# Designing a nanobody against alanine-phosphoribitol ligase

A leucine set in an aspartate-rich loop is the landmark of this site on alanine-phosphoribitol ligase from Bacillaceae. Beside it runs a helix that mixes hydrophobic side chains with glutamates. The binder was a nanobody (VHH), and the target sequence may represent just one domain of the enzyme.

Target sequence: MNKEEFIEVAKEIVESDKLELESSFKELGMDSTHVIELLIEYEVEYNIDILDDNLNLDDIKTLGDAYDYISKLVSTK

Starting nanobody: QVQLQESGGGLVQAGGSLRLSCAVSGITEVIDRFYWYRQAPGKQRELVAIINRDGFTLYADSAKGRFTISRDNTKNTVYLQMDNLKPEDTAVYYCNARNEISRYWGQGTQVTVSS

Predicted starting complex, target first:
């Protein structure tokens, strides 16, 4: 899955121009609901179900963690 | 034509309960996911809960422990049981349904919680 395209989608939702895979959701001011809503955008983009693989939000702390999770769903659908 | 019809909203005192329903018509396919969203005046629409076709659920922090999403696949209907309601829960509640091809929105049902 293309990291640059993933980040570009995230920038529209987070409304930040300086977003990297290392970016922490907590430091961006995002609570767990914001993170879930971000993940839902990729359901539409990639036609996946974010509940298919035991989503644990405690493991999704950075944009890179979200990327790894979504990449796994796309590769296994 | 696919239609989503929410019902069960209304006026309730704080601490009370409501049960929302959303029935899907005009489609024979099983809905893959149902979502409940809500929008309070002057605020952005926010997610409340998700349920997929296997019955796995996910809740927004504001809903955890008070709200329960469920579905009846034989009726193509999703429910939101709302307990211990607070004035902050006052909003229009929208159901949203997704299959492999499309997403469908309802027109919403008003929930008003008085103090």
């Amino acid at each position: 899955m293309n990291k640059e395209e993933f980040i570009e989608v995230a920038k529209e939702i987070v409304e930040s121009d300086k977003l990297e895979l290392e970016s922490s959701f907590k430091e961006l001011g995002m609570d767990s609901t914001h993170v879930i809503e971000l993940l839902i955008e990729y359901e539409v983009e990639y036609n996946i179900d974010i509940l298919d693989d035991n989503l644990n939000l405690d493991d999704i702390k950075t944009l890179g963690d979200a990327y790894d999770y979504i990449s796994k769903l796309v590769s296994t659908k | 034509q696919v239609q989503l019809q929410e019902s069960g909203g209304g006026l309730v005192q704080a601490g009370g309960s409501l049960r929302l329903s959303c029935a899907v018509s005009g489609i024979t396919e099983v809905i893959d996911r149902f979502y409940w969203y809500r929008q309070a005046p002057g605020k952005q629409r926010e997610l409340v809960a998700i349920i997929n076709r296997d019955g796995f659920t996910l809740y927004a922090d504001s809903a955890k422990g008070r709200f329960t999403i469920s579905r009846d696949n034989t009726k193509n209907t999703v429910y939101l049981q709302m307990d211990n309601l607070k004035p902050e829960d006052t909003a229009v509640y929208y159901c949203n349904a997704r299959n492999e091809i499309s997403r469908y929105w309802g027109q919403g049902t008003q929930v008003t919680v008085s103090s």

All structures and binding effects here were model predictions, so experiments might show something different. Numbering is sequential along each chain and follows no antibody scheme.

At the start, the binder's Ile50, Asn52, Phe56 and Leu58, all in CDR2, surrounded that leucine, target Leu51. From CDR1, Arg33 formed salt bridges with target Glu43 and Asp49, while Tyr35 lay against target Ile40. Arg98 in CDR3 also paired with Glu43, and framework residues Leu47, Ala60 and Asp61 met the target's helix. Each variant was built on the best design so far, called the template, and all mutations were in the binder.

## 1. Asn52Arg

Relative to the template, Asn52Arg was predicted to bind far worse. Asn52 had hydrogen-bonded to target Asp49 and rested against target Leu51, whereas the variant could not be placed reliably. Arginine can pair with aspartate, but it was probably too long for this spot.

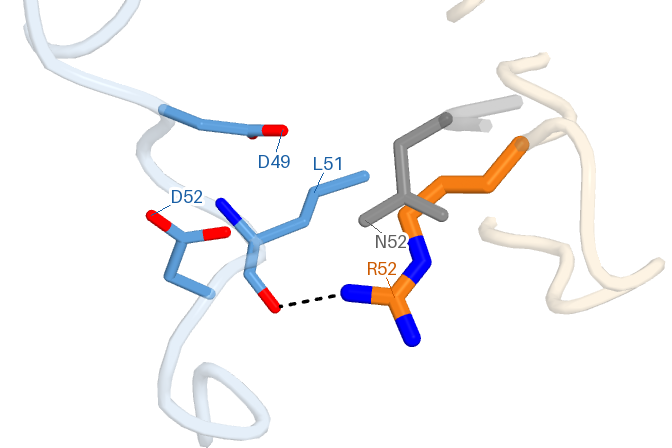
Asn52Arg near target Asp49, Leu51 and Asp52, with the old side chain gray, the new one orange and target residues blue. Throughout, dashed lines are the polar contacts of just the one model drawn; the discussion ignores those that don't recur across predictions.

## 2. Tyr35His, Arg98Asp and Glu100His

For this binder, Tyr35His, Arg98Asp and Glu100His together hindered predicted binding. Tyr35 and Arg98 had both bonded to target Glu43, while Glu100 in CDR3 only grazed target Asn47. No dependable binding geometry emerged. Disturbing those Glu43 partners may have contributed, but the mutations could not be judged separately.

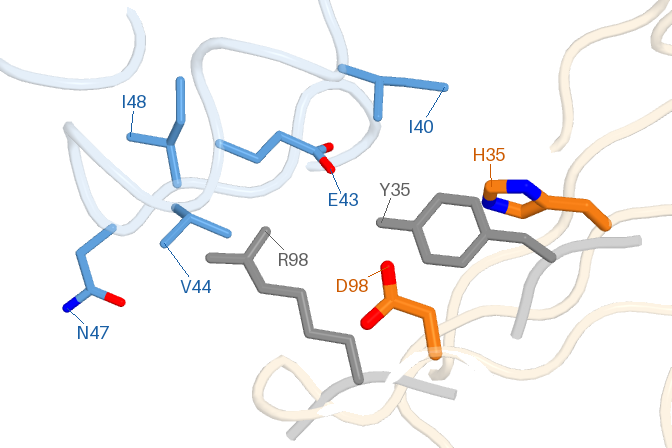
Arg98Asp and Tyr35His with target Ile40, Glu43, Val44, Asn47 and Ile48.

## 3. Arg98Leu

Arg98Leu made the nanobody bind worse in the model, leaving its placement uncertain. Arg98 had given target Glu43 a salt bridge and a hydrogen bond to its backbone. Leucine's side chain can supply neither, and presumably nothing made up for the loss.

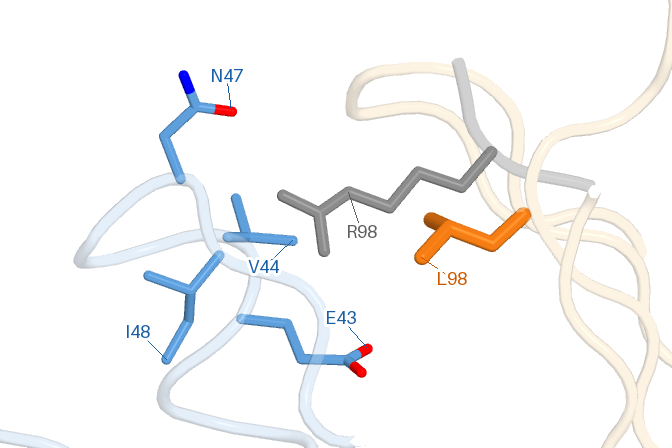
Arg98Leu with target Glu43, Val44, Asn47 and Ile48.

## 4. Tyr35Phe, Arg98Asp and Glu100Arg

Compared with the template, Tyr35Phe, Arg98Asp and Glu100Arg were expected to bind about the same. Phe35 stayed against target Ile40 but lacked the hydroxyl for Glu43, and Asp98 made no lasting contact. Arg100, however, formed a salt bridge with target Asp49.

The nanobody also shifted: its Tyr37 hydrogen-bonded to target Glu37, and its Leu47 left Glu37 for Thr33. These gains may have offset the losses, suggesting that Arg98 was replaceable in a different arrangement. The template was kept.

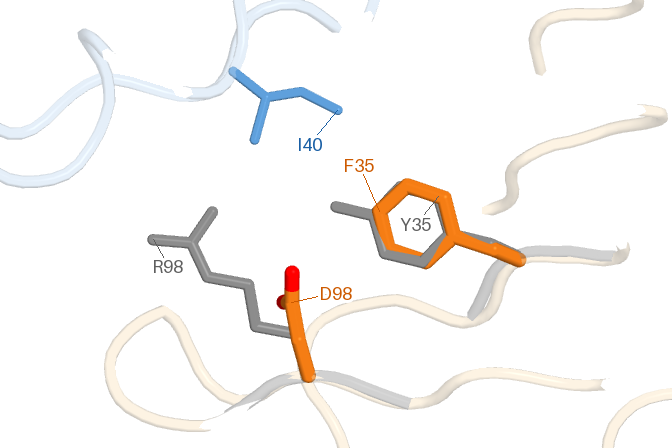
Arg98Asp and Tyr35Phe with target Ile40, the old binder laid onto the new pose.

## 5. Asn52Arg and Tyr59Leu

Asn52Arg with Tyr59Leu severely hindered modelled binding. Tyr59 in CDR2 had only brushed target Ile36, and replacing it did not rescue Arg52. Again there was no trustworthy pose, consistent with the loss of Asn52's fit against target Asp49 and Leu51.

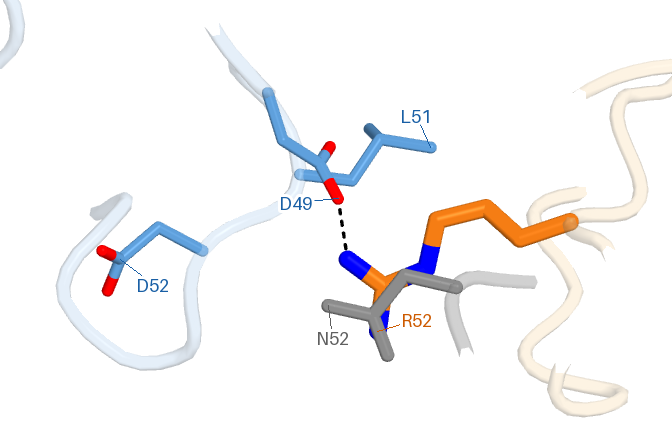
Asn52Arg beside target Asp49, Leu51 and Asp52.

## 6. Ile50Arg

Ile50Arg made predicted binding much weaker. The binder's Ile50 had sat between target Ile40 and Leu51, linking the helix and loop, and the variant found no settled position. Burying a long, charged side chain among hydrocarbons was probably costly, however acidic the surrounding surface.

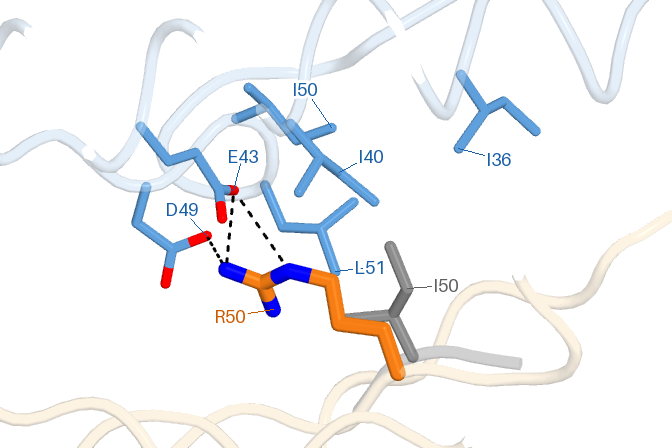
Binder Ile50Arg among target Ile36, Ile40, Glu43, Asp49, Ile50 and Leu51.

## 7. Glu100Asp and Arg103Met

Relative to the template, Glu100Asp with Arg103Met was predicted to bind better. Asp100 grazed target Asn47 just as glutamate had. Arg103 in CDR3 had skimmed target Ile40 and Val44, while Met103 made no consistent contact.

Elsewhere, binder Arg33 lost its salt bridge to target Asp49, and binder Asp61 came near the like-charged target Asp31. The contacts therefore did not explain the gain. Both mutations entered the template.

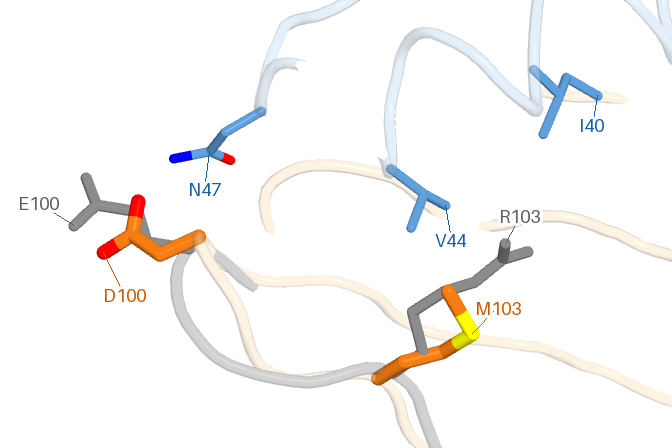
Glu100Asp and Arg103Met with target Ile40, Val44 and Asn47.

## 8. Phe56Asn, Asp100Asn and Ser102Asp

For this binder, Phe56Asn, Asp100Asn and Ser102Asp together helped computed binding. Asn56 still lay against target Leu51 and added a hydrogen bond to its backbone, which phenylalanine's side chain cannot make. Asn100 remained marginal, and position 102 in CDR3 had no stable contact before or after.

Binder Asp61 moved away from target Asp31 but lost a backbone hydrogen bond with target Thr33. The new bond and reduced repulsion may have helped, though no single mutation could be credited. All three were carried forward.

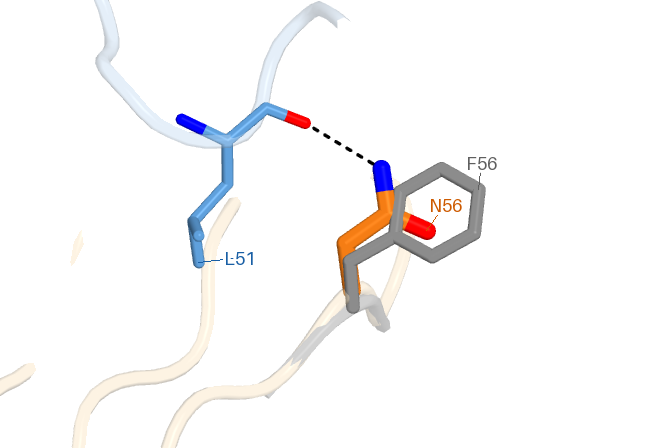
Phe56Asn against target Leu51.

## 9. Ile50Phe and Asn56Asp

Ile50Phe with Asn56Asp made the nanobody bind worse in the model. Phe50 kept contact with target Ile40 and Leu51 and also reached the target's own Ile50. Asp56 stayed against Leu51 but lost the backbone hydrogen bond. The ring may have crowded the interface, or the added negative charge may have suited the acidic loop poorly.

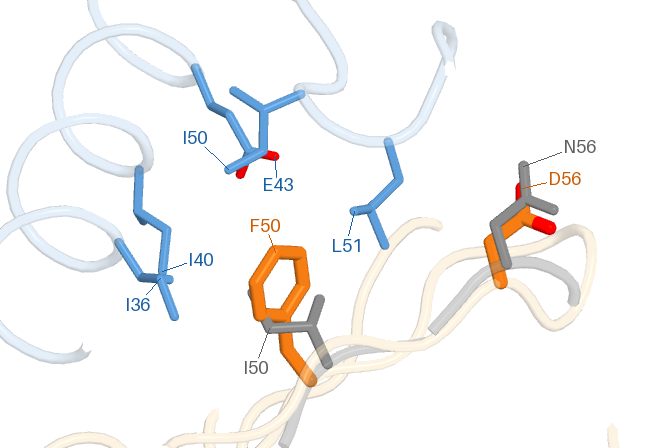
Binder Ile50Phe and Asn56Asp with target Ile36, Ile40, Glu43, Ile50 and Leu51.

## 10. Ile50Val, Asn52Asp and Arg98Ser

Against the template, Ile50Val, Asn52Asp and Arg98Ser were expected to bind far worse, and no credible complex was obtained. Valine shortened the side chain between target Ile40 and Leu51. Aspartate put a negative charge where asparagine had bonded to target Asp49, and serine removed the salt bridge to target Glu43. Any of these could have contributed.

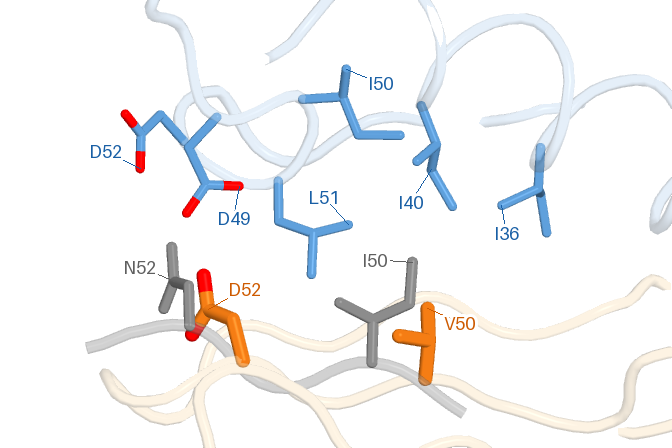
Binder Asn52Asp and Ile50Val with target Ile36, Ile40, Asp49, Ile50, Leu51 and Asp52.

## 11. Ile50Val, Asn52Glu and Asn56Asp

Ile50Val, Asn52Glu and Asn56Asp together greatly hindered predicted binding. All three original residues had touched target Leu51, and the asparagines had hydrogen-bonded to its loop. The variant's position was unreliable even with binder Arg98 intact. Repulsion between the new acids and the loop's aspartates was a plausible cause, perhaps compounded by the smaller valine.

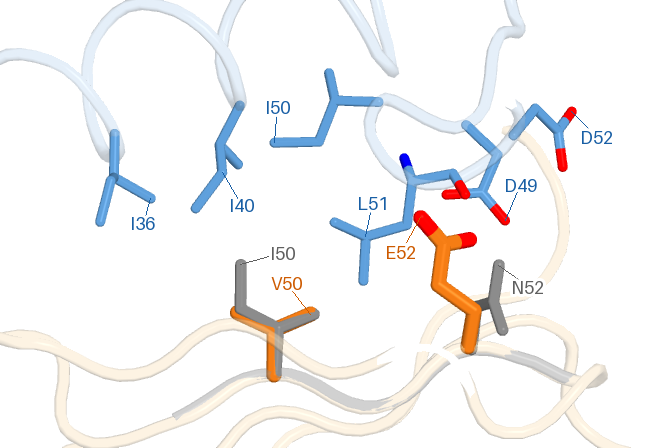
Binder Ile50Val and Asn52Glu with target Ile36, Ile40, Asp49, Ile50, Leu51 and Asp52, the variant laid onto the earlier design's pose.

## 12. Asn52Gly

Asn52Gly made modelled binding much weaker. Glycine lost the hydrogen bond to target Asp49 and hardly reached target Leu51, which binder Ile50 also stopped touching. Binder Asp54 moved away from the like-charged target Asp52, but that did not compensate. The asparagine seemed to help hold CDR2 against the loop.

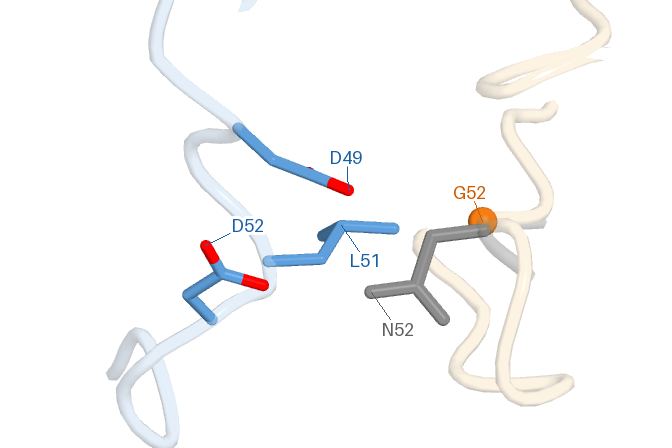
Asn52Gly near target Asp49, Leu51 and Asp52.

## 13. Asn56Thr

Relative to the template, Asn56Thr was predicted to bind far worse. Threonine still touched target Leu51 but lost the hydrogen bond to its backbone. Binder Ile50 also parted from Leu51, and binder Arg33 from target Asp49. Since Phe56 had managed without that bond, threonine's branched shape may have unsettled the wider fit.

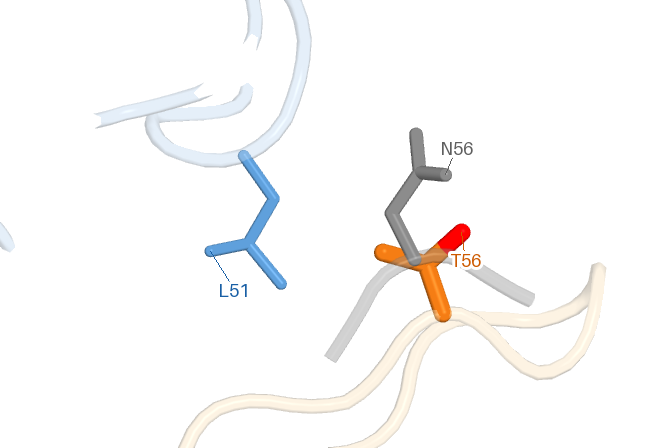
Asn56Thr against target Leu51.

## 14. Tyr59Lys and Asn100Ser

For this binder, Tyr59Lys with Asn100Ser hindered computed binding. Both before and after, position 59 only skimmed target Ile36 and position 100 only skimmed target Asn47. The contacts offered no explanation for the decline.

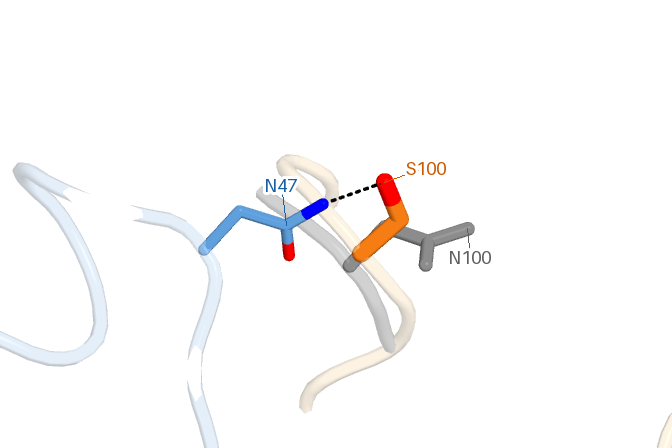
Asn100Ser near target Asn47.

## 15. Leu58Ile

Leu58Ile made little difference to predicted binding. Isoleucine kept the contacts with target Ile36 and Leu51 and also reached target Leu55 and Leu57, while binder Asp61 regained its backbone hydrogen bond with target Thr33. This hydrophobic patch apparently accepted either isomer, and touching more residues brought no advantage. Leu58 stayed in the template.

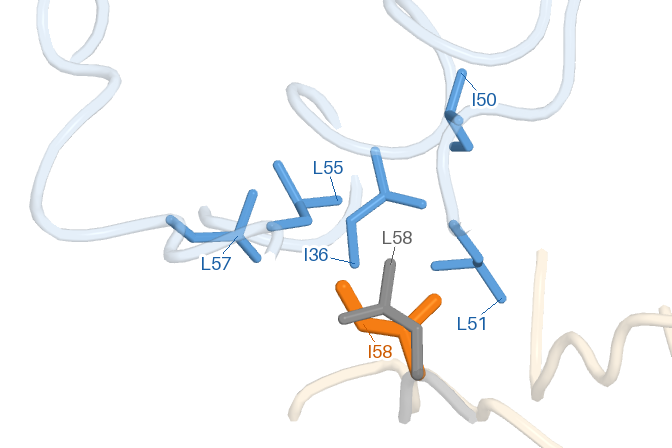
Leu58Ile among target Ile36, Ile50, Leu51, Leu55 and Leu57.

## 16. Asn52Ala

Compared with the template, Asn52Ala was expected to bind far worse. Alanine preserved contact with target Leu51 but could not hydrogen-bond to target Asp49. This was more informative than glycine, because the neighbouring hydrophobic contacts survived. It pointed to the amide's bond with Asp49 as the important feature.

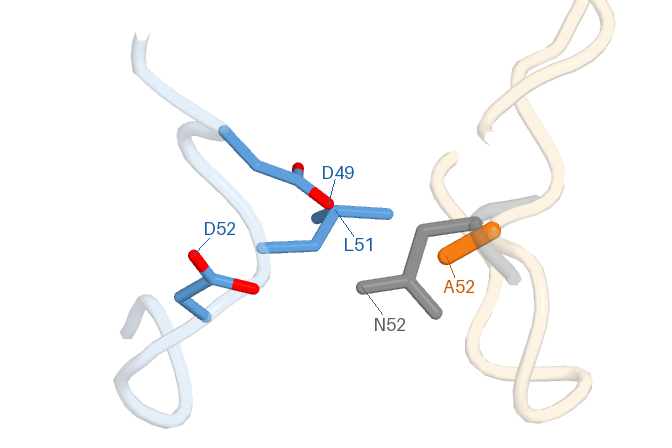
Asn52Ala near target Asp49, Leu51 and Asp52.

## 17. Arg33Lys

Arg33Lys helped predicted binding. In the template, Arg33 formed a salt bridge with target Glu43 but merely rested against target Asp49. Lysine bridged to both and also touched target Leu51, so its slimmer tip may have fitted better between the acids.

Binder Ile101 settled against target Val44 and Asn47, and binder Met103 reached Val44. Binder Asn56 lost its hydrogen bond to the Leu51 backbone, suggesting that bond was dispensable. This variant became the template.

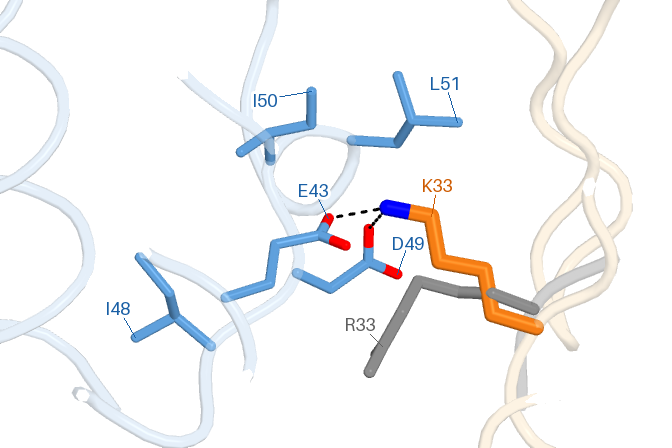
Arg33Lys with target Glu43, Ile48, Asp49, Ile50 and Leu51.

## 18. Thr57Met

Thr57Met left modelled binding about the same. Either side chain at this CDR2 position only grazed target Leu51. Binder Asn56 recovered its hydrogen bond, while binder Lys33 and Asn52 lost close packing with target Glu43 and Leu51, respectively. These small changes may have cancelled, and Thr57 was retained.

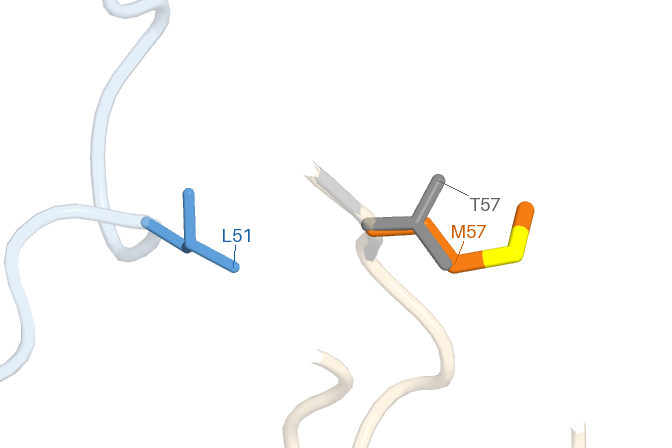
Thr57Met near target Leu51.

## The resulting design

Variant 17 was the best overall, with a confidently modelled interface and far better predicted binding than the starting nanobody. It carried Arg33Lys, Phe56Asn, Glu100Asn, Ser102Asp and Arg103Met.

Final sequence: QVQLQESGGGLVQAGGSLRLSCAVSGITEVIDKFYWYRQAPGKQRELVAIINRDGNTLYADSAKGRFTISRDNTKNTVYLQMDNLKPEDTAVYYCNARNNIDMYWGQGTQVTVSS

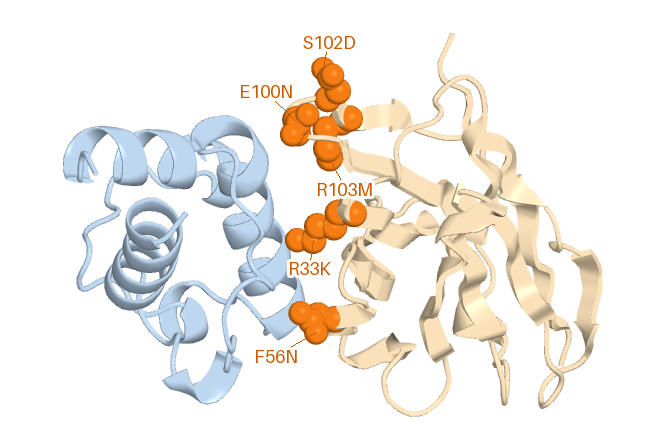
The whole final complex, with the target pale blue, the binder pale orange and side chains that differ from the start as orange spheres.

## What this target wants from a binder

The predictions favored hydrophobic cover for target Ile36, Ile40 and Leu51. The binder supplied it with Tyr35, Leu47, Ile50 and either leucine or isoleucine at 58. In the best model, binder Ile101 and Met103 extended that cover to target Val44.

They also favored well-placed partners for target Glu43 and Asp49. Binder Lys33 bridged both, while Tyr35 and Arg98 bonded to Glu43, although a shifted arrangement coped without that pair. Asparagine at binder position 52, bonded to Asp49, was the clearest preference, since every variant replacing it fared far worse. At position 56, asparagine was strongly preferred to threonine.

The models argued against arginine at binder position 50 or 52, shrinking position 52, and swapping Arg98 for leucine on its own. New acids at 52 or 56 also looked unfavorable, though they were tried only in combinations. On this acidic target, positive charge was favored where it could reach a carboxylate without disturbing the hydrophobic centre.